# Designing a minibinder against ClpC1

The target is the ATP-dependent Clp protease ATP-binding subunit ClpC1 from Posidoniimonas polymericola.

Target sequence: MVKPEKMTDRSRRVLAMAGEEANARGADAVEPQHLLLGLLRDQGLAQCALGNAAGLDYEKYSATLPHPNDQGGPQRELPFSEQSQSALDAAIEELSPLGHNYVGTEHLLLGLARESGGAESLDLASLGTSFSEIRAEVYGILGHDVPQ

Starting binder: QPIPVEALLSEIRDFIRFVRRELRKRSSMSPEEKAHLIRDLDDYIKLAEGSPSREIKRLAVVLRELRDRVRAAPQ

Modelled complex:
Amino acid sequence: MVKPEKMTDRSRRVLAMAGEEANARGADAVEPQHLLLGLLRDQGLAQCALGNAAGLDYEKYSATLPHPNDQGGPQRELPFSEQSQSALDAAIEELSPLGHNYVGTEHLLLGLARESGGAESLDLASLGTSFSEIRAEVYGILGHDVPQ
Amino acid sequence: QPIPVEALLSEIRDFIRFVRRELRKRSSMSPEEKAHLIRDLDDYIKLAEGSPSREIKRLAVVLRELRDRVRAAPQ
């Protein structure tokens, strides 16, 4: 699990926005699709990479999901689902090839994209992209060669 | 599509805040921790210096100053 003190302000905000999206839809946990919504709401490197790799923005992606029920009540602090926890763990692993010591929104995106798949999780192929394409966009923005 | 200037500016400023926080709250940094944070800083310096934006290029000065502070931090 990524520690909040190793995260930039923006990456913490992405997780908070993912919680908002989950709450708005009456979910019991923050799922990978909520993490992606959070990344698309943040107007930074990760949102730019998703736009480049898949033509995604918040409105386009949210339209593919069940409409929020506003089942509301107070904003609850929700746990991350097992699949979301796996994405966050992968984000930590994505620090190493870059030689980084912080978790930014780019790392959250890389972890999410790496751990996506399956019927109950994020399906990048249905969005017209892949982990390889998203990684290429992130590394291109950062000026890094993509690992072989 | 190049990254928009505003998005890049926001990302670099966010990272600068992160580094300043690390320097304030840490009494020491191991050589390995320094090396990783310097790599982070080097990447942002390169990104900032390569930008056509004068405002972003000015952030490279701040990033270089922070890199010097990380290098000088006690172990």

All structures and binding outcomes here are computed predictions, untested by experiment.

## Phe18Asp/Glu33Pro

What is the predicted binding consequence of Phe18Asp/Glu33Pro in the starting binder, our first template?

Result: Decline. The binder's Phe18, in helix 1, rests against target Lys6 and Tyr102, while its Glu33 only grazes target Asn101. The candidate cannot be placed reliably. Trading an aromatic ring for a short acid may remove useful packing, though proline could also disturb helix 2.

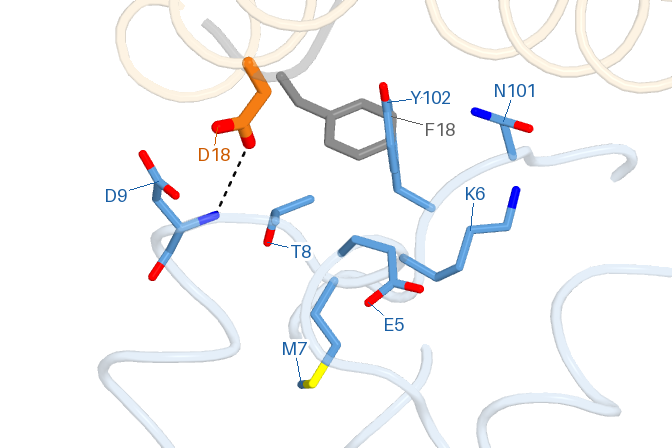
Phe18Asp, with the old side chain gray, the new one orange, and target residues including Lys6 and Tyr102 blue. Only one of the repeated predictions is pictured each time, with dashes for its possible hydrogen bonds; the discussion ignores those that don't recur across predictions.

## Gln1Ser/Pro2Leu

Is the Gln1Ser/Pro2Leu candidate predicted to bind worse than the template?

Result: Yes, it is worse. The template's Gln1 makes a backbone hydrogen bond to target Asn52, and its Pro2 brushes target Cys48. No dependable binding mode emerges, which these modest contacts do little to explain.

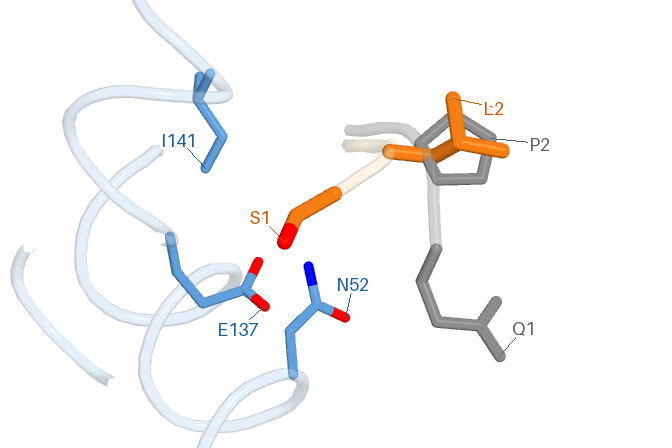
Gln1Ser/Pro2Leu overlaid on the template's pose, near target Asn52, Glu137 and Ile141.

## Asp43Ile/Tyr44Leu

Does Asp43Ile/Tyr44Leu leave predicted binding better or worse?

Result: Worse. The binder's Asp43, in helix 2, hydrogen-bonds to target His100 and His144, while its Tyr44 makes only glancing contact. Isoleucine cannot form those bonds, which may be why the candidate's placement is uncertain.

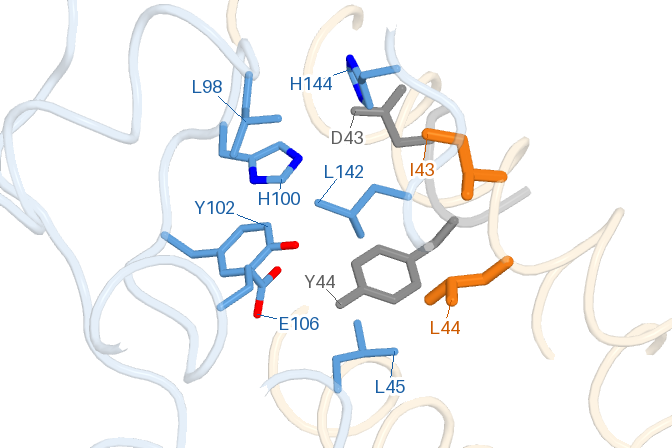
Asp43Ile/Tyr44Leu beside target His100, Tyr102 and His144.

## Asp14Leu/Phe15Tyr/His36Tyr

Were the binder to carry Asp14Leu/Phe15Tyr/His36Tyr, how would it fare?

Result: Likely worse than the template, with no convincing modelled complex. The binder's Asp14 hydrogen-bonds to target Thr8 and the backbone of Asp9 and Arg10. Its Phe15 and His36 lean on target Tyr102 and Asn101, respectively. Losing the aspartate's bonds is a plausible cause, but three substitutions change together.

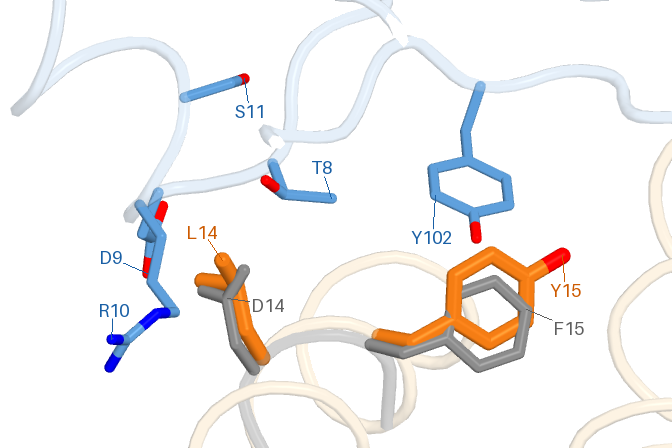
Asp14Leu/Phe15Tyr overlaid on the template's pose, near target Thr8, Arg10 and Tyr102.

## Glu11Val/Phe18Tyr

How would Glu11Val/Phe18Tyr change engagement with the target?

Result: It greatly strengthens predicted engagement, and this candidate becomes the template. The binder's Glu11 forms a salt bridge with target Arg10, but also sits near the target's acidic Asp42 and Glu106. Valine gives up that bridge and a hydrogen bond while keeping contact with target Leu45, probably relieving repulsion beside a hydrophobic surface.

The binder's Tyr18 retains target Lys6 and Tyr102 and adds Met7 and Thr8. Elsewhere, binder Ala7 gains target Cys48 and Ile141, while binder Gln1 and Ile3 lose contacts. Neither substitution can take sole credit.

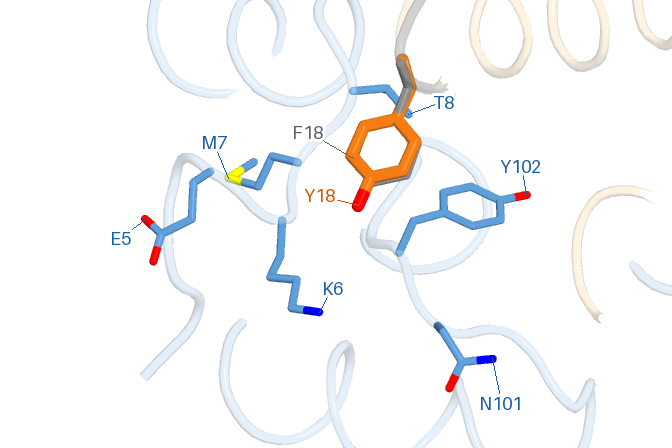
Phe18Tyr among target Lys6, Met7, Thr8 and Tyr102.

## Ala7Trp/Tyr44Thr

In brief, what is the predicted binding consequence of Ala7Trp/Tyr44Thr?

Result: Steep decline. The binder's Ala7 fits against target Cys48 and Ile141, and its Tyr44 now hydrogen-bonds to target Tyr102 and Glu106. The candidate finds no reliable fit. Tryptophan may be too large for the first site, and threonine too short for the second.

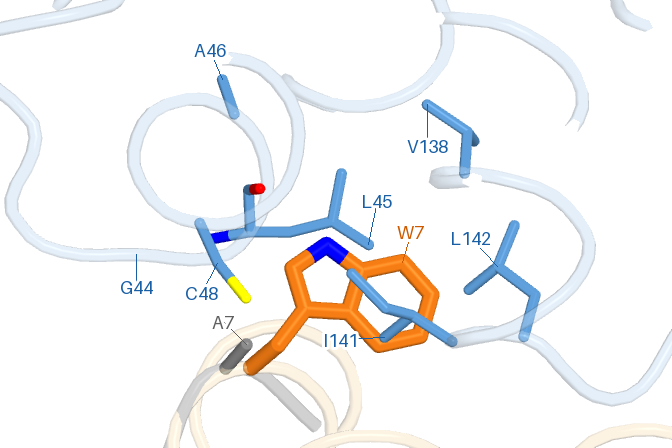
Ala7Trp overlaid on the template's pose, near target Leu45, Cys48 and Ile141.

## Pro2Ala/Arg58Ala/Arg64Lys

Is Pro2Ala/Arg58Ala/Arg64Lys expected to bind worse than the template?

Result: Yes, far worse. The binder adopts a different pose: position 2 leaves target Cys48, while position 58 in helix 3, previously without a lasting partner, meets target Leu45 and Cys48. Binder position 64 stays unengaged. The new alanine on helix 3 may offer a competing hydrophobic face.

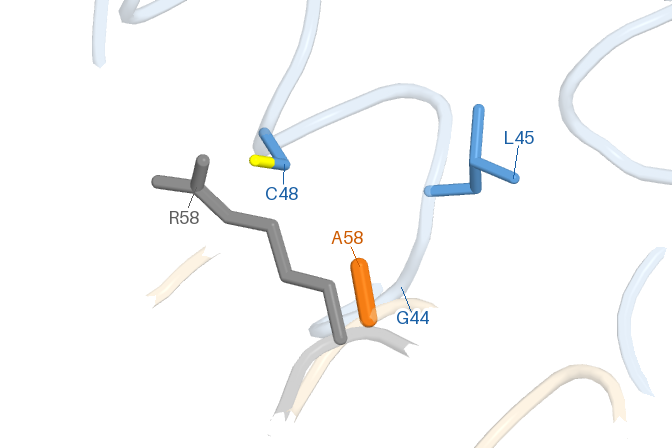
Arg58Ala near target Gly44, Leu45 and Cys48, with the template laid onto the candidate's pose.

## Ala7Asn/Leu8Tyr/Tyr44Phe

Does Ala7Asn/Leu8Tyr/Tyr44Phe leave modelled binding better or worse?

Result: Much worse, with no trustworthy placement. Asparagine brings a polar group to the binder site facing target Cys48 and Ile141, and phenylalanine lacks the hydroxyl for bonding to target Tyr102 and Glu106. Either could be costly. The binder's Leu8 only skims target Ile141, so its role is unclear.

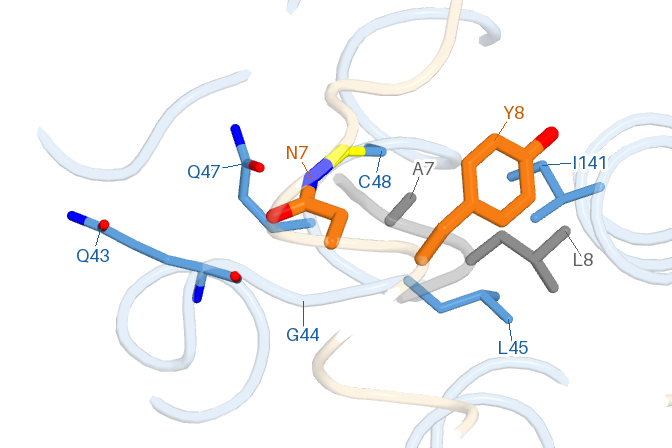
Ala7Asn/Leu8Tyr beside target Leu45, Cys48 and Ile141.

## His36Asp/Tyr44His

How would a binder carrying His36Asp/Tyr44His fare against the target?

Result: Likely better, by prediction, and both substitutions enter the template. The binder's Asp36 preserves the packing and backbone hydrogen bond with target Asn101. Its His44 still contacts and hydrogen-bonds to target Tyr102, but loses the bond to target Glu106. Binder Val11 now reaches target Leu142, perhaps because the smaller ring permits a closer fit, although binder Arg26 approaches the like-charged target Lys6.

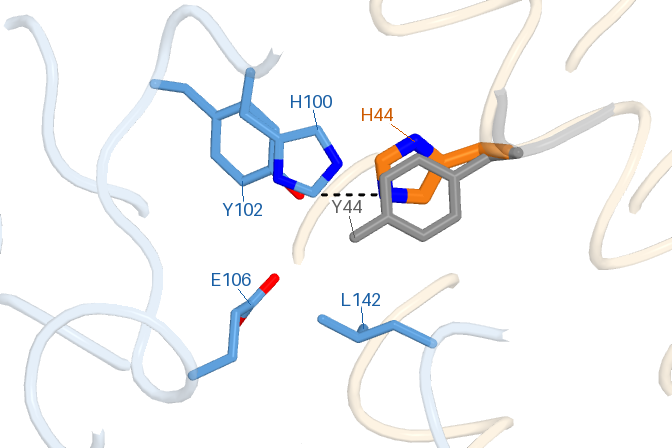
Tyr44His among target His100, Tyr102, Glu106 and Leu142.

## Ser10Trp/Asp36Glu/Leu47Gln

What, briefly, does Ser10Trp/Asp36Glu/Leu47Gln mean for predicted binding?

Result: Sharp decline. The template's Ser10 hydrogen-bonds to the backbone of target Leu45, its Asp36 holds target Asn101, and its Leu47 lies against target Leu142. The candidate's binding mode is unresolved. Crowding by tryptophan, or a polar glutamine facing leucine, could be responsible.

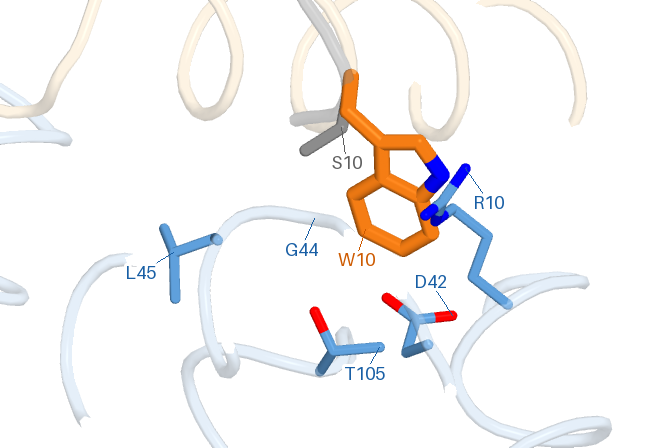
Ser10Trp overlaid on the template's pose, near target Arg10, Gly44 and Leu45.

## Ser10Leu/His44Val

Is Ser10Leu/His44Val predicted to bind worse than the template?

Result: Yes, by a wide margin. The binder's Leu10 trades serine's hydrogen bond for contact with target Arg10, and its Val44 loses target Tyr102 altogether. Helix 1 also sheds contacts with target Gly140, Ile141 and Leu142, suggesting that the disturbance spreads beyond the substituted sites.

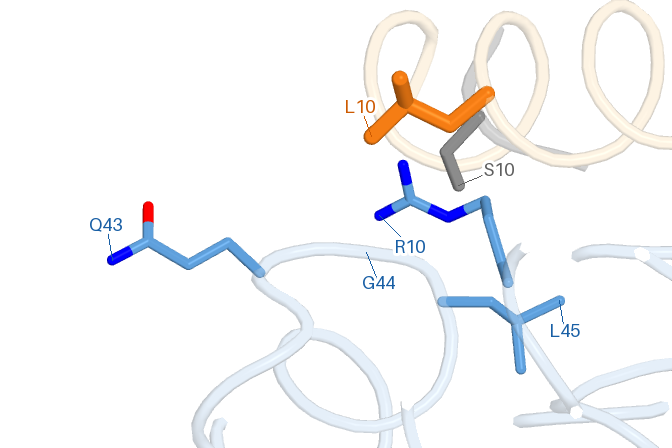
Ser10Leu beside target Arg10, Gly44 and Leu45.

## Tyr18Pro/Leu47Val

Does Tyr18Pro/Leu47Val leave expected binding better or worse?

Result: Far worse, and the complex is poorly defined. Proline removes the binder ring that spans target Lys6, Met7, Thr8 and Tyr102 and, lacking a backbone amide hydrogen, may distort helix 1. Valine shortens the side chain facing target Leu142.

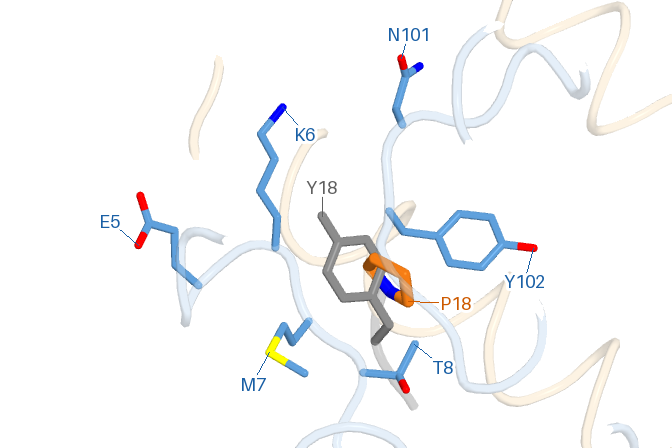
Tyr18Pro among target Lys6, Met7, Thr8 and Tyr102.

## Leu8Glu/Asp14Trp

Were the binder to carry Leu8Glu/Asp14Trp, how would it compare with the template?

Result: Likely much worse, with no settled arrangement predicted. The binder's Leu8 is peripheral, whereas its Asp14 hydrogen-bonds to target Thr8 and the backbone of Arg10. Replacing that compact acceptor with bulky tryptophan seems the likelier problem.

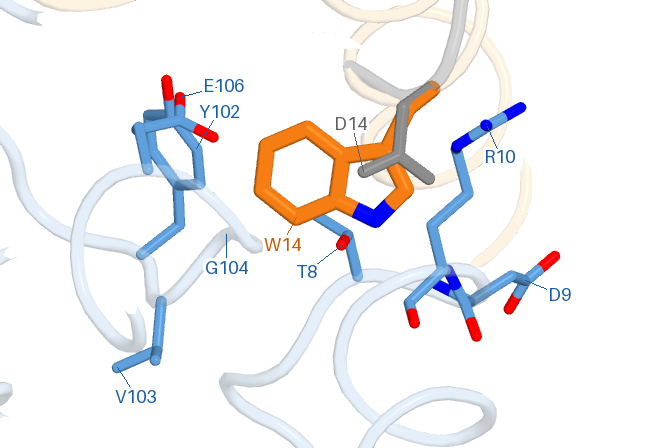
Asp14Trp overlaid on the template's pose, near target Thr8, Arg10 and Tyr102.

## Asp14Lys/His44Trp/Leu47Met

How would Asp14Lys/His44Trp/Leu47Met change the binder's engagement?

Result: It greatly weakens predicted engagement, leaving the binder's position in doubt. Lysine reverses the charge beside target Arg10 and cannot accept aspartate's hydrogen bonds. Tryptophan may crowd target Tyr102, while methionine facing target Leu142 is chemically milder. Their effects cannot be separated.

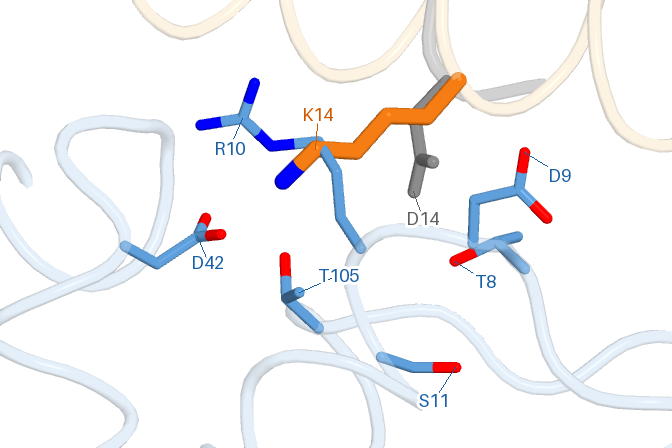
Asp14Lys overlaid on the template's pose, near target Thr8, Asp9 and Arg10.

## Ile3Ala/Pro4Arg/Leu47Val

What is the predicted binding consequence of Ile3Ala/Pro4Arg/Leu47Val?

Result: Improvement. All three pass into the template. Binder position 4 leaves target Cys48 and, as arginine, forms a salt bridge with target Glu137. It also takes over from binder Ile3 against target Gly140 and Ile141. A long side chain with a positive tip plausibly suits this hydrophobic patch with an acidic edge.

Binder Ala7 gains target Leu45, while binder Ser10 loses its hydrogen bond. The new Ala3 and Val47 make only faint contact. Since Leu47Val is tolerated here, proline probably explains the earlier Tyr18Pro/Leu47Val decline.

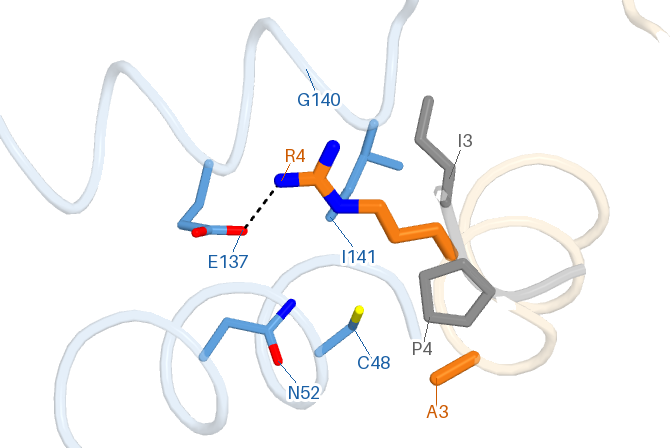
Ile3Ala/Pro4Arg near target Cys48, Glu137, Gly140 and Ile141.

## Tyr18Leu/Arg21His

Is Tyr18Leu/Arg21His expected to bind worse than the template?

Result: No, it is about equivalent, and the template stays. The binder's Leu18 keeps target Lys6, Thr8 and Tyr102 but loses Met7. Its His21 gives up arginine's salt bridge with target Asp9 and bonds to the backbone of Glu5 and Met7. Reduced repulsion from target Arg12 might compensate, but the contacts do not fully explain the tie.

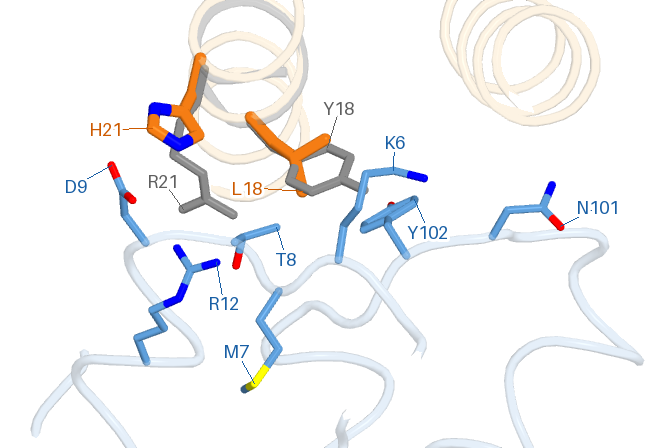
Tyr18Leu/Arg21His beside target Lys6, Asp9, Arg12 and Tyr102.

## Tyr18Ile/Arg21Val

Does Tyr18Ile/Arg21Val leave predicted binding better or worse?

Result: Much worse. The binder's Ile18 retains only target Thr8 and Tyr102, and its Val21 has no lasting partner. Binder Asp14 exchanges its hydrogen bonds for a salt bridge with target Arg10, and gains elsewhere do not compensate. Histidine at position 21 also loses arginine's contacts, so the difference may lie in beta-branched side chains fitting poorly and unsettling binder Asp14.

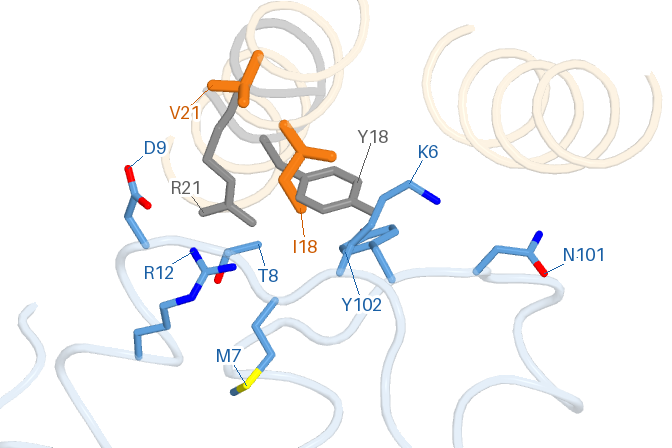
Tyr18Ile/Arg21Val beside target Lys6, Thr8, Asp9 and Tyr102.

## Pro31Arg/Val47Thr

How would a binder carrying Pro31Arg/Val47Thr fare?

Result: Predicted to be on par with the template, which is retained. Binder position 31 makes no sustained contact either way. The binder's Thr47 adds a hydrogen bond to the backbone of target Leu142, perhaps merely replacing bonds to water.

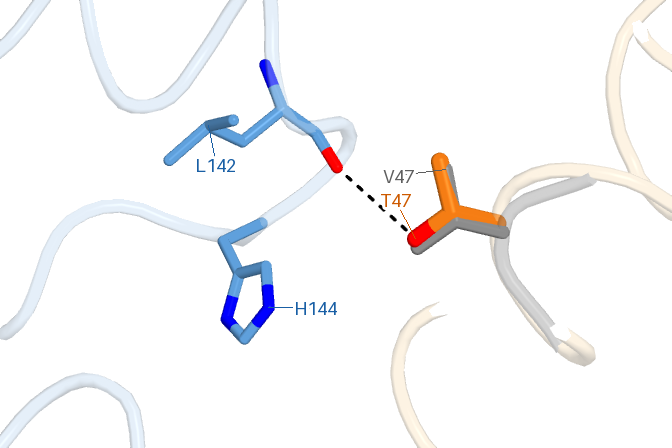
Val47Thr beside target Leu142 and His144.

## Ser10Ile/Glu22Gln

How would Ser10Ile/Glu22Gln change engagement with the target?

Result: It leaves predicted engagement about unchanged and is not adopted. Both positions start with only light contact. The binder's Ile10 settles against target Arg10 and Gly44, its Gln22 bonds to the backbone of target Glu5, and its Asp40 gains a bond to target Asn101, all without evident benefit. Tolerance of isoleucine hints that His44Val drives the Ser10Leu/His44Val decline, though the templates differ.

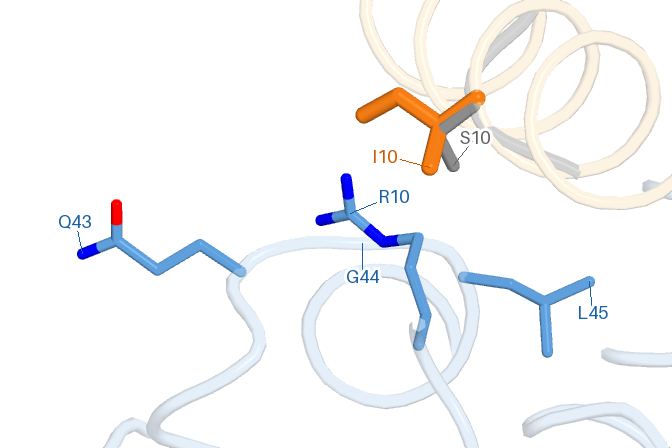
Ser10Ile beside target Arg10, Gly44 and Leu45.

## What this target wants from a binder

The best design carries Ile3Ala/Pro4Arg/Glu11Val/Phe18Tyr/His36Asp/Tyr44His/Leu47Val. Its interface is modelled with confidence, and it is predicted to bind far better than the start.

Final sequence: QPARVEALLSVIRDFIRYVRRELRKRSSMSPEEKADLIRDLDDHIKVAEGSPSREIKRLAVVLRELRDRVRAAPQ

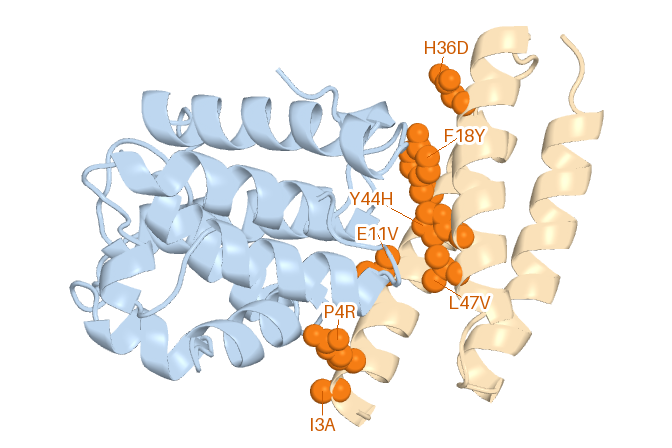
The final complex, with the target pale blue, the binder pale orange, and side chains that differ from the start as orange spheres.

On binder helix 1, the predictions favor Arg4 beside target Glu137, followed by small, nonpolar Ala7 and Val11 against the target's Leu45, Cys48, Ile141 and Leu142 surface. They favor binder Asp14 as a hydrogen-bond acceptor for target Thr8 and the Arg10 backbone, and binder Phe15 and Tyr18 around target Tyr102. Binder Arg21 pairs with target Asp9, although Tyr18Leu/Arg21His does about as well.

On helix 2, they favor polar residues: Asp36 and Asp40 at target Asn101, Asp43 bonding to target His100 and His144, and a compact hydrogen-bonding ring, His44, at target Tyr102.

They disfavor bulky or polar residues at binder position 7, any tested replacement of Asp14, aspartate, proline or isoleucine at 18, and nonpolar residues at 43 and 44. Added contacts alone do not guarantee better predicted binding, and because every candidate combines substitutions, each single-position preference remains an inference.